# Fitting an antibody to an ArnR1-like winged helix domain

A polar protein surface is awkward to bind: its charges and hydroxyls are already well served by water, and a binder must replace whatever water it displaces. The target here, an ArnR1-like winged helix-turn-helix domain-containing protein from Methanobrevibacter, posed that problem with a site made of serine-rich helical surface and a basic loop. The binder was an antibody Fv. All structures and changes in binding described here were predicted by computation, not measured.

Target sequence: MDEKEMYEILGYIKISPYRTETLKAINNELKMPSEIAKEINISTSQVSAALSDLKKKNLVICVNEEVRKGRLYKCTDLGKEILKKI

Starting heavy and light chains: VH: EVQLVESGGGLVQPGGSLRLSCAASGFTDSDYDMHWVRQAPGKGLEWVASIQPFEGVTSYADSVKGRFTISADTSKNTAYLQMNSLRAEDTAVYYCARDAEYDPDSDSPDGYIAYWGQGTLVTVSS VL: DIQMTQSPSSLSASVGDRVTITCRASQSIDIDVAWYQQKPGKAPKLLIYSATKLQSGVPSRFSGSRSGTDFTLTISSLQPEDFATYYCQQSFLFYNEETFGQGTKVEIK

Numbering runs sequentially along each chain. Each round tested one or more swaps against the template, meaning the best design up to that point.

## Round 1: heavy D31M + D110E

Heavy D31M + D110E was evaluated for its predicted effect on binding, and the call was strongly favorable. In CDR-H3, heavy E110 kept the aspartate's hydrogen bond to target T44 and added packing against target S34, plausibly through its longer reach. Heavy 31, in CDR-H1, only grazed the target with either side chain, and heavy D29 lost its hold on target S45. Neither swap could be credited alone; both entered the template.

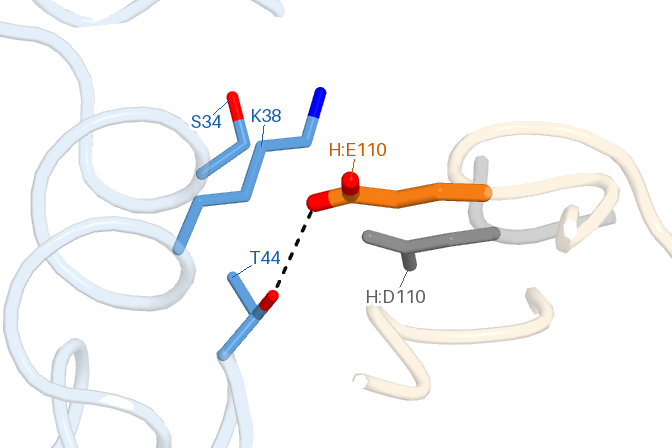
Heavy D110E beside target S34, K38 and T44, with the old side chain gray, the new one orange and target residues blue. Here and below, any dashes link polar atoms that lie close in one sampled model; a bond that most other predictions lack is treated as absent in the text.

## Round 2: heavy M31R + E101M

The heavy M31R + E101M variant's affinity was estimated to be far below the template's. Heavy E101, in CDR-H3, had hydrogen-bonded to the side chain and backbone of target S45, whereas methionine found no stable contact. Heavy R31 merely brushed S45, as before. Losing the carboxylate was a likely cost, though adding positive charge near a basic site may also have hurt.

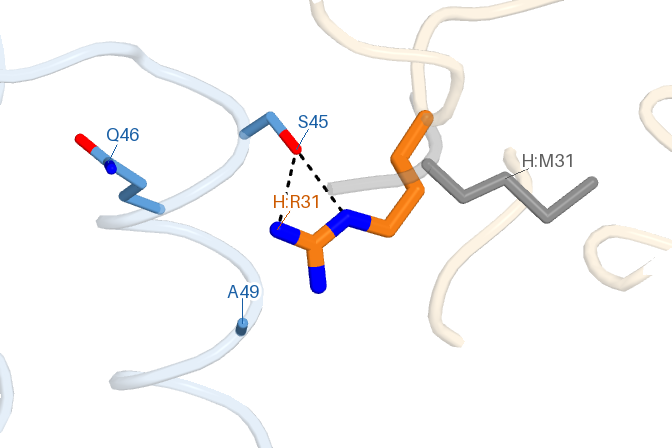
Heavy M31R near target S45, Q46 and A49.

## Round 3: light L93P + N96Q

Between the template and light L93P + N96Q, the predicted better binder was the template, by a wide margin. In CDR-L3, light L93 had rested against target K69 and G70, while light N96 hydrogen-bonded to the backbone of target E66 and R68. The variant could not be placed reliably. Proline may have distorted the loop, or the longer amide may have overshot its partners.

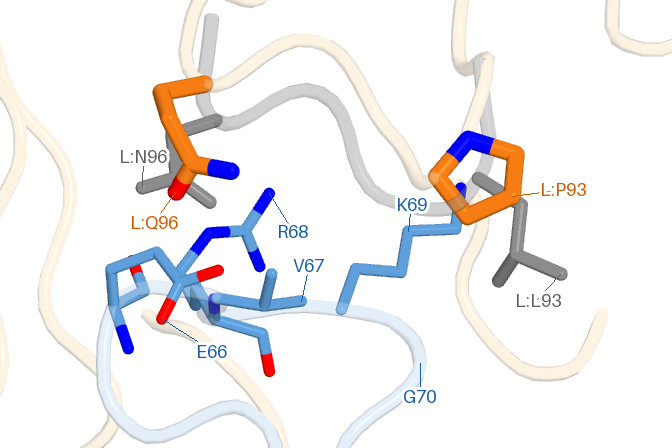
Light L93P + N96Q, laid onto the template's pose, beside target E66 through G70.

## Round 4: heavy S50Y + light S91D

The prediction for heavy S50Y + light S91D was unfavorable. Light D91 traded serine's hydrogen bonds with target K69 for salt bridges to target R68 and K69. Heavy 50, in CDR-H2, still lay against R68, but heavy D33 lost its salt bridge to that arginine. The new charge pairs, or the bulkier tyrosine, may have disrupted an existing arrangement.

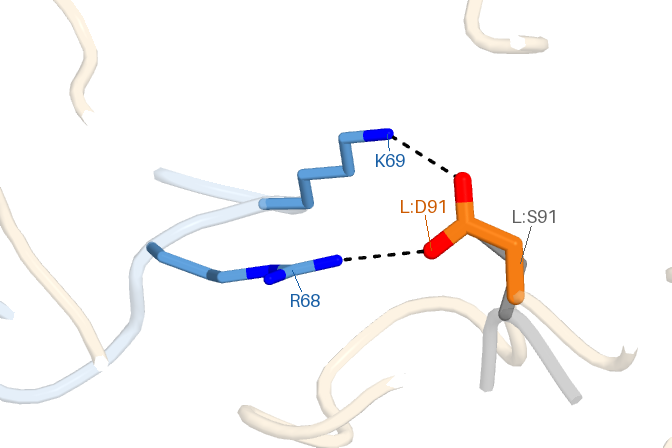
Light S91D beside target R68 and K69.

## Round 5: heavy Q52R

Heavy Q52R had a higher estimated affinity than the template and replaced it. The CDR-H2 arginine retained glutamine's packing on target R68 and added a hydrogen bond to its backbone. Arginine beside arginine looks repulsive, but a long donor reaching a backbone carbonyl can plausibly offset that. Heavy E55 also lost both an unfavorable approach to target E65 and a salt bridge to target K55.

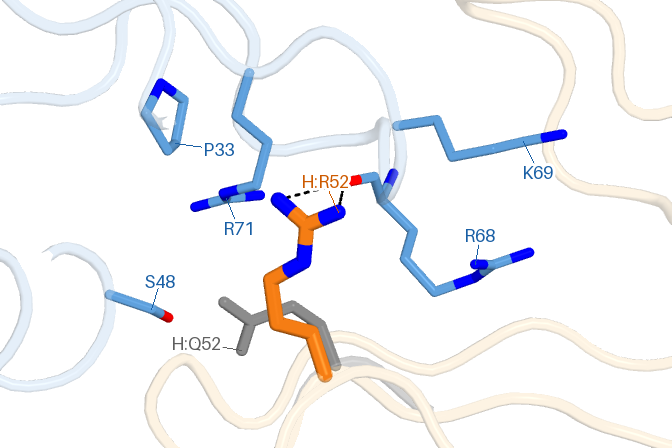
Heavy Q52R among target P33, S48, R68, K69 and R71.

## Round 6: heavy E101T + light Y95G

Neither the template nor heavy E101T + light Y95G emerged as the better predicted binder, so the template stayed. Heavy E101, by now hydrogen-bonded to target T44, gave way to a threonine that simply packed against target T44 and S45. Light 95 lost its backbone hydrogen bond to target K69. New contacts from heavy D29 and S30 to S45 may have compensated.

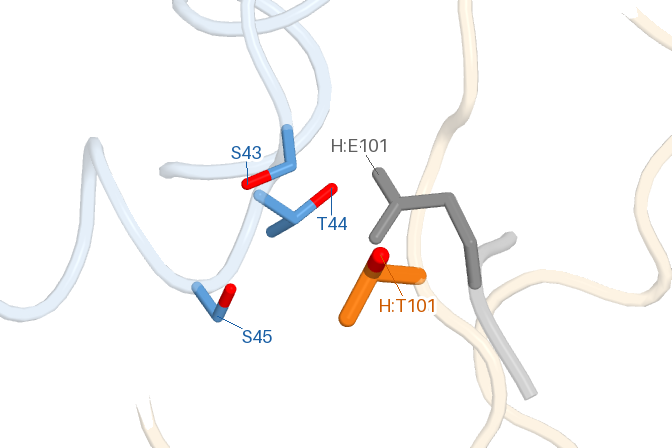
Heavy E101T beside target S43, T44 and S45.

## Round 7: light F94H

Light F94H was judged unfavorable for predicted binding. Histidine still lay against target G70, but the backbone-to-backbone hydrogen bond with target K69 disappeared, as did heavy E101's bonds to target T44. A side chain can influence a bond it does not make: phenylalanine probably helped position the CDR-L3 main chain.

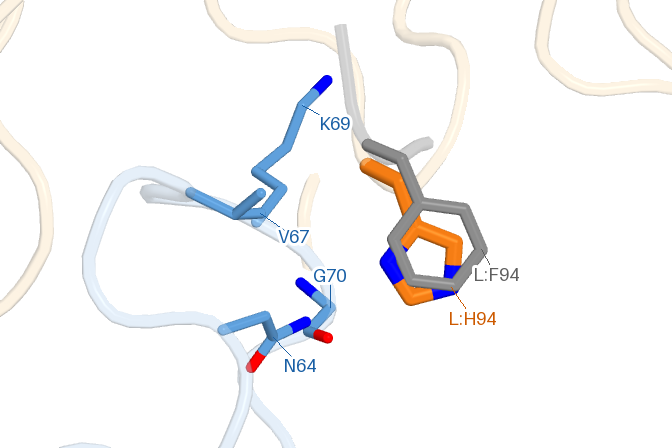
Light F94H near target N64, V67, K69 and G70.

## Round 8: heavy E55I

Estimated affinity for heavy E55I fell far below the template's. This CDR-H2 glutamate had formed a salt bridge with target R71 and a hydrogen bond with target Y73. Isoleucine can make neither, and the variant had no dependable modelled position on the target. This single swap suggested that the spot needed a polar partner.

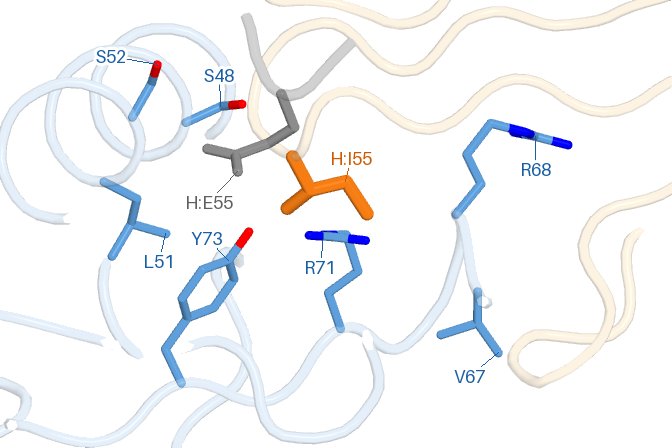
Heavy E55I, laid onto the template's pose, near target S48, R71 and Y73.

## Round 9: heavy D33Y + light L93F

Against heavy D33Y + light L93F, the template was predicted to be much the better binder. The swaps removed heavy D33's salt bridge to target R68 and enlarged the light side chain resting on target K69 and G70. With the variant's placement uncertain, lost charge pairing and crowding both remained possible explanations.

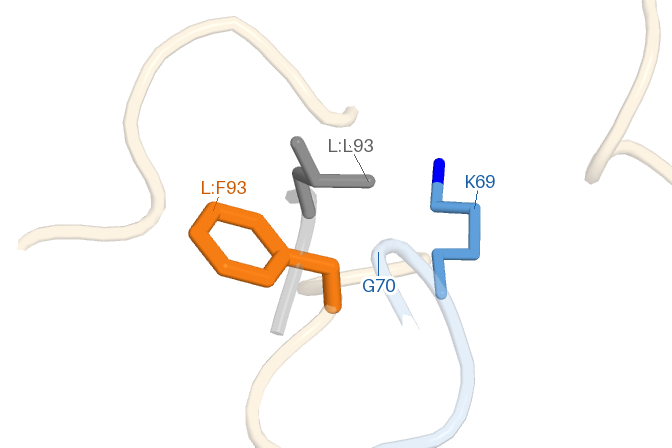
Light L93F beside target K69 and G70.

## Round 10: heavy Y32Q

The computed effect of heavy Y32Q was neutral, and the template was retained. The CDR-H1 tyrosine had covered target T44, S45 and S48; glutamine kept only S45, while heavy S30 gained packing on target S45 and Q46. The ring was apparently dispensable. Heavy E55's salt bridge to target R71 also vanished without an evident net penalty.

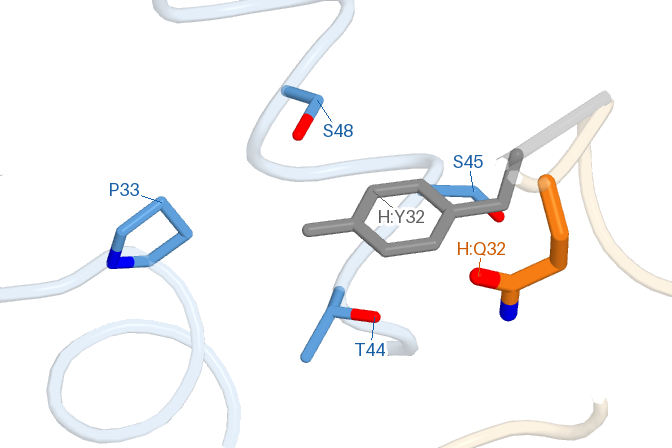
Heavy Y32Q beside target P33, T44, S45 and S48.

## Round 11: heavy Y32S

Heavy Y32S was estimated to bind far more weakly than the template. Serine scarcely reached target S45, and heavy E101 shifted from target T44 to S45. The heavy E55 salt bridge was lost again, but that had been tolerated with glutamine. More likely, serine was too short to fill the space against the target helix.

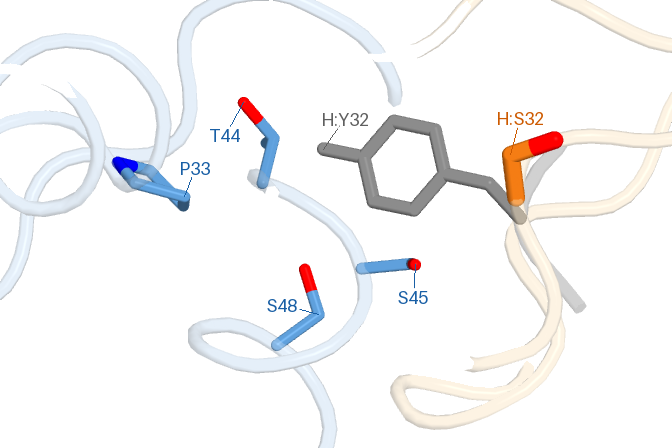
Heavy Y32S beside target P33, T44, S45 and S48.

## Round 12: heavy P104E + light E97F

Of the template and heavy P104E + light E97F, the prediction preferred the template. Heavy E104 formed no salt bridge with nearby target K38, and light 97 lost its marginal contact with target K69. Heavy Y102 lost contacts with target S34 and T44, hinting that removing proline loosened CDR-H3, though the direct contacts explained little.

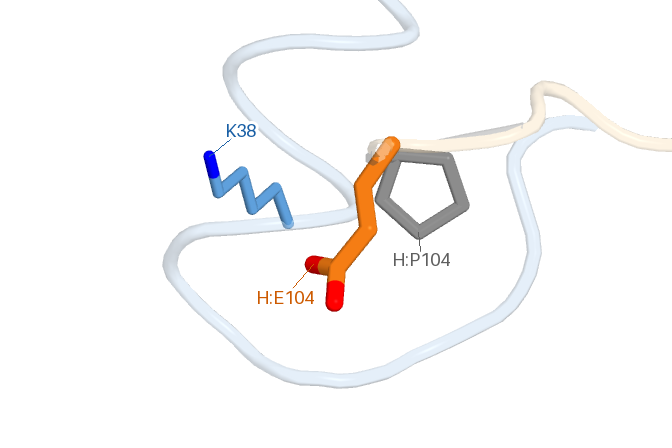
Heavy P104E near target K38.

## Round 13: light L93I

The predicted effect of light L93I on binding was unfavorable. Isoleucine kept contact with target G70 but exchanged target K69 for M32, and heavy Y102 lost its hydrogen bond to the target S34 backbone. The two side chains are isomers, so shape probably mattered: branching nearer the backbone seemed to suit this loop less well.

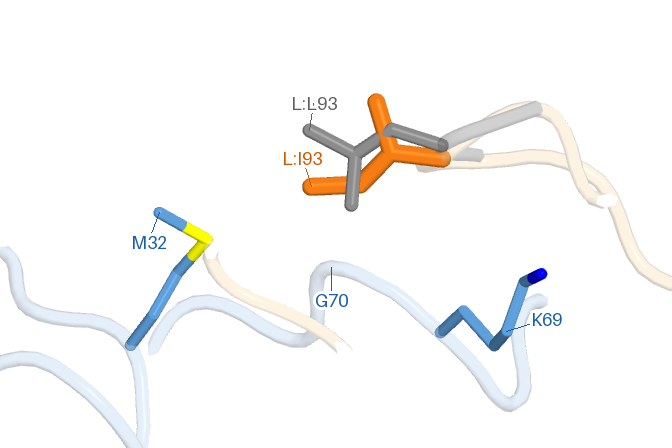
Light L93I beside target M32, K69 and G70.

## Round 14: heavy F54G + light E97T

The estimated affinity of heavy F54G + light E97T was much lower than the template's. Heavy F54 had covered target S48 and A49, with a backbone hydrogen bond to target S52; glycine barely reached S52. Light 97 remained peripheral, so stripping the ring from the target helix was the likelier cause, although it was not tested alone.

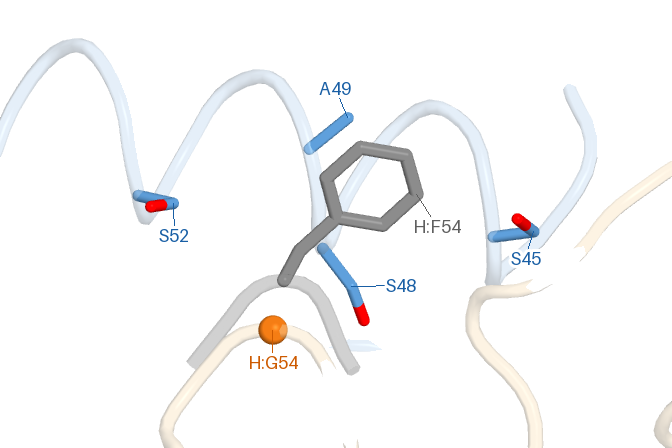
Heavy F54G beside target S45, S48, A49 and S52.

## Round 15: heavy E101D + light K53S

Of the template and heavy E101D + light K53S, the variant was the better predicted binder, and both swaps were kept. Glutamate's hydrogen bonds had centered on target T44; aspartate bonded to target S43 and S45 and the backbone of T44 and S45. A short carboxylate suits the start of a helix, where backbone NH groups lack partners. Light 53, in CDR-L2, made no lasting contact either way, though losing its positive charge may have contributed.

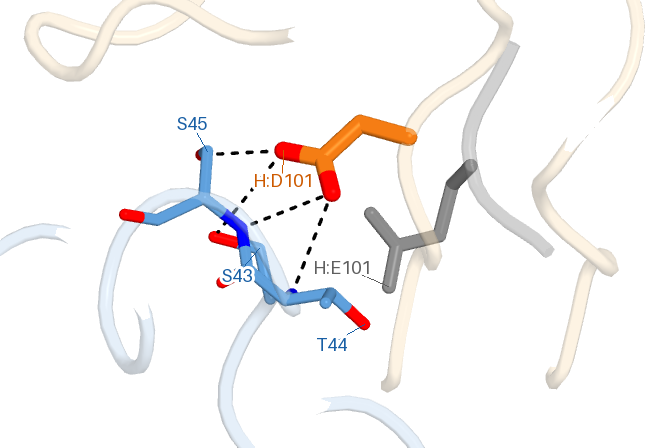
Heavy E101D beside target S43, T44 and S45.

## Round 16: heavy R52Y + G111Y

Heavy R52Y + G111Y received an unfavorable binding prediction. Heavy Y52 hydrogen-bonded to target S48 and packed on target R68 and R71, while heavy Y111 reached target K69. However, the bond to the R68 backbone was gone, and heavy E55 lost target R71 and Y73. The added aromatic contact apparently did not repay the disturbed polar network.

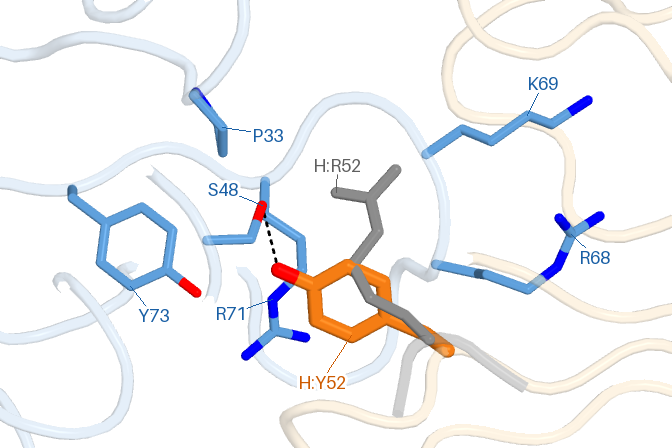
Heavy R52Y among target S48, R68, K69, R71 and Y73.

## Round 17: heavy Y32R + G111L

Affinity for heavy Y32R + G111L was estimated to be far below the template's. Heavy R32 kept target S45 but lost T44, and heavy L111 only skimmed target K69. Heavy R52 now sat close to the like-charged target R71, which lost heavy E55 and V57. Since glutamine had been tolerated at heavy 32, added charge or bulk at heavy 111 seemed likelier causes than losing the ring.

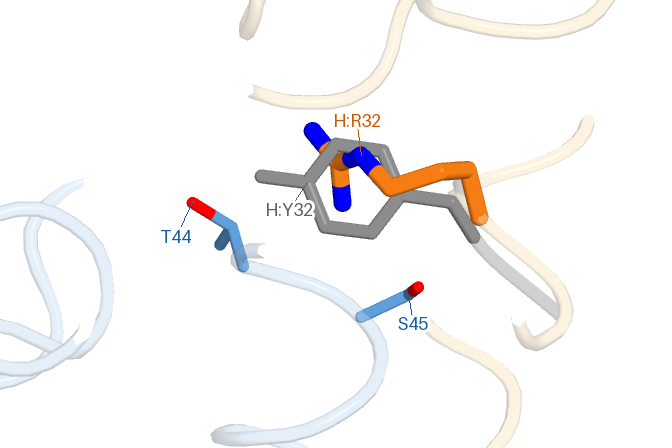
Heavy Y32R beside target T44 and S45.

## Round 18: heavy M31W + I51L

Compared with heavy M31W + I51L, the template was the better predicted binder. Before and after, heavy 31 only grazed target S45 and heavy 51 only grazed target R68. Heavy E55 nevertheless lost its bonds to target R71 and Y73, suggesting an indirect shift that contacts at the swapped positions did not explain.

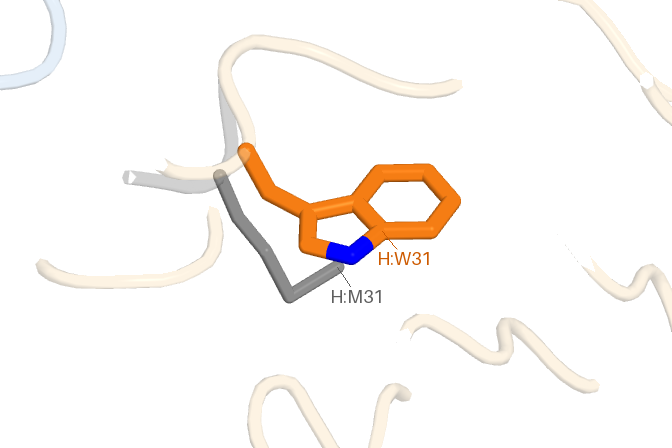
Heavy M31W, with no target residue close enough to be drawn.

## The resulting design

The best design was the round 15 variant, carrying heavy D31M + Q52R + E101D + D110E and light K53S. It was predicted to bind far better than the start, with a confidently modelled interface.

Final heavy and light chains: VH: EVQLVESGGGLVQPGGSLRLSCAASGFTDSMYDMHWVRQAPGKGLEWVASIRPFEGVTSYADSVKGRFTISADTSKNTAYLQMNSLRAEDTAVYYCARDADYDPDSDSPEGYIAYWGQGTLVTVSS VL: DIQMTQSPSSLSASVGDRVTITCRASQSIDIDVAWYQQKPGKAPKLLIYSATSLQSGVPSRFSGSRSGTDFTLTISSLQPEDFATYYCQQSFLFYNEETFGQGTKVEIK

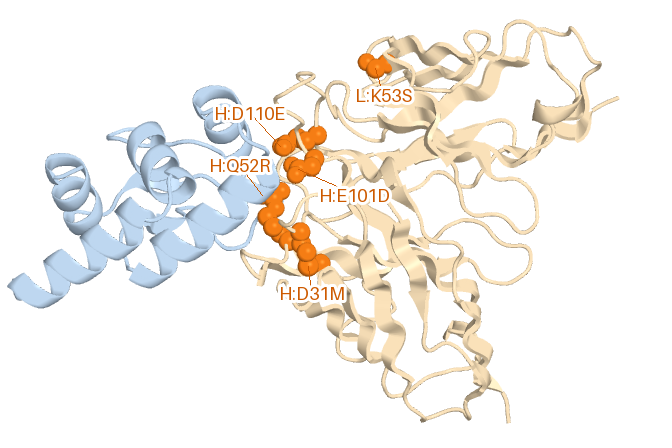
The final complex, with the target pale blue, the binder pale orange and side chains differing from the start as orange spheres.

## What this target wants from a binder

Around target S43 to S45, the predictions favored well-placed carboxylates: aspartate at heavy 101 and glutamate at heavy 110, although each arrived with a second swap. Along the same helix, they favored phenylalanine at heavy 54 and tyrosine or glutamine at heavy 32.

At the basic loop, they favored combining charge pairing with backbone recognition. Heavy D33 and light E98 paired with target R68, and heavy E55 engaged target R71 and Y73. Heavy R52 and light F94 and N96 bonded to the loop's backbone, while light L93 supplied a fitting nonpolar surface.

The predictions argued against isoleucine at heavy 55, serine at heavy 32, and even conservative-looking swaps at light 93 and 94. With less certainty, because the swaps were paired, they discouraged methionine at heavy 101, glycine at heavy 54, bulk at heavy 111 and another acid at light 91. Opposite charge alone was not enough; the favored side chains had the length and shape to meet a partner without displacing their neighbors.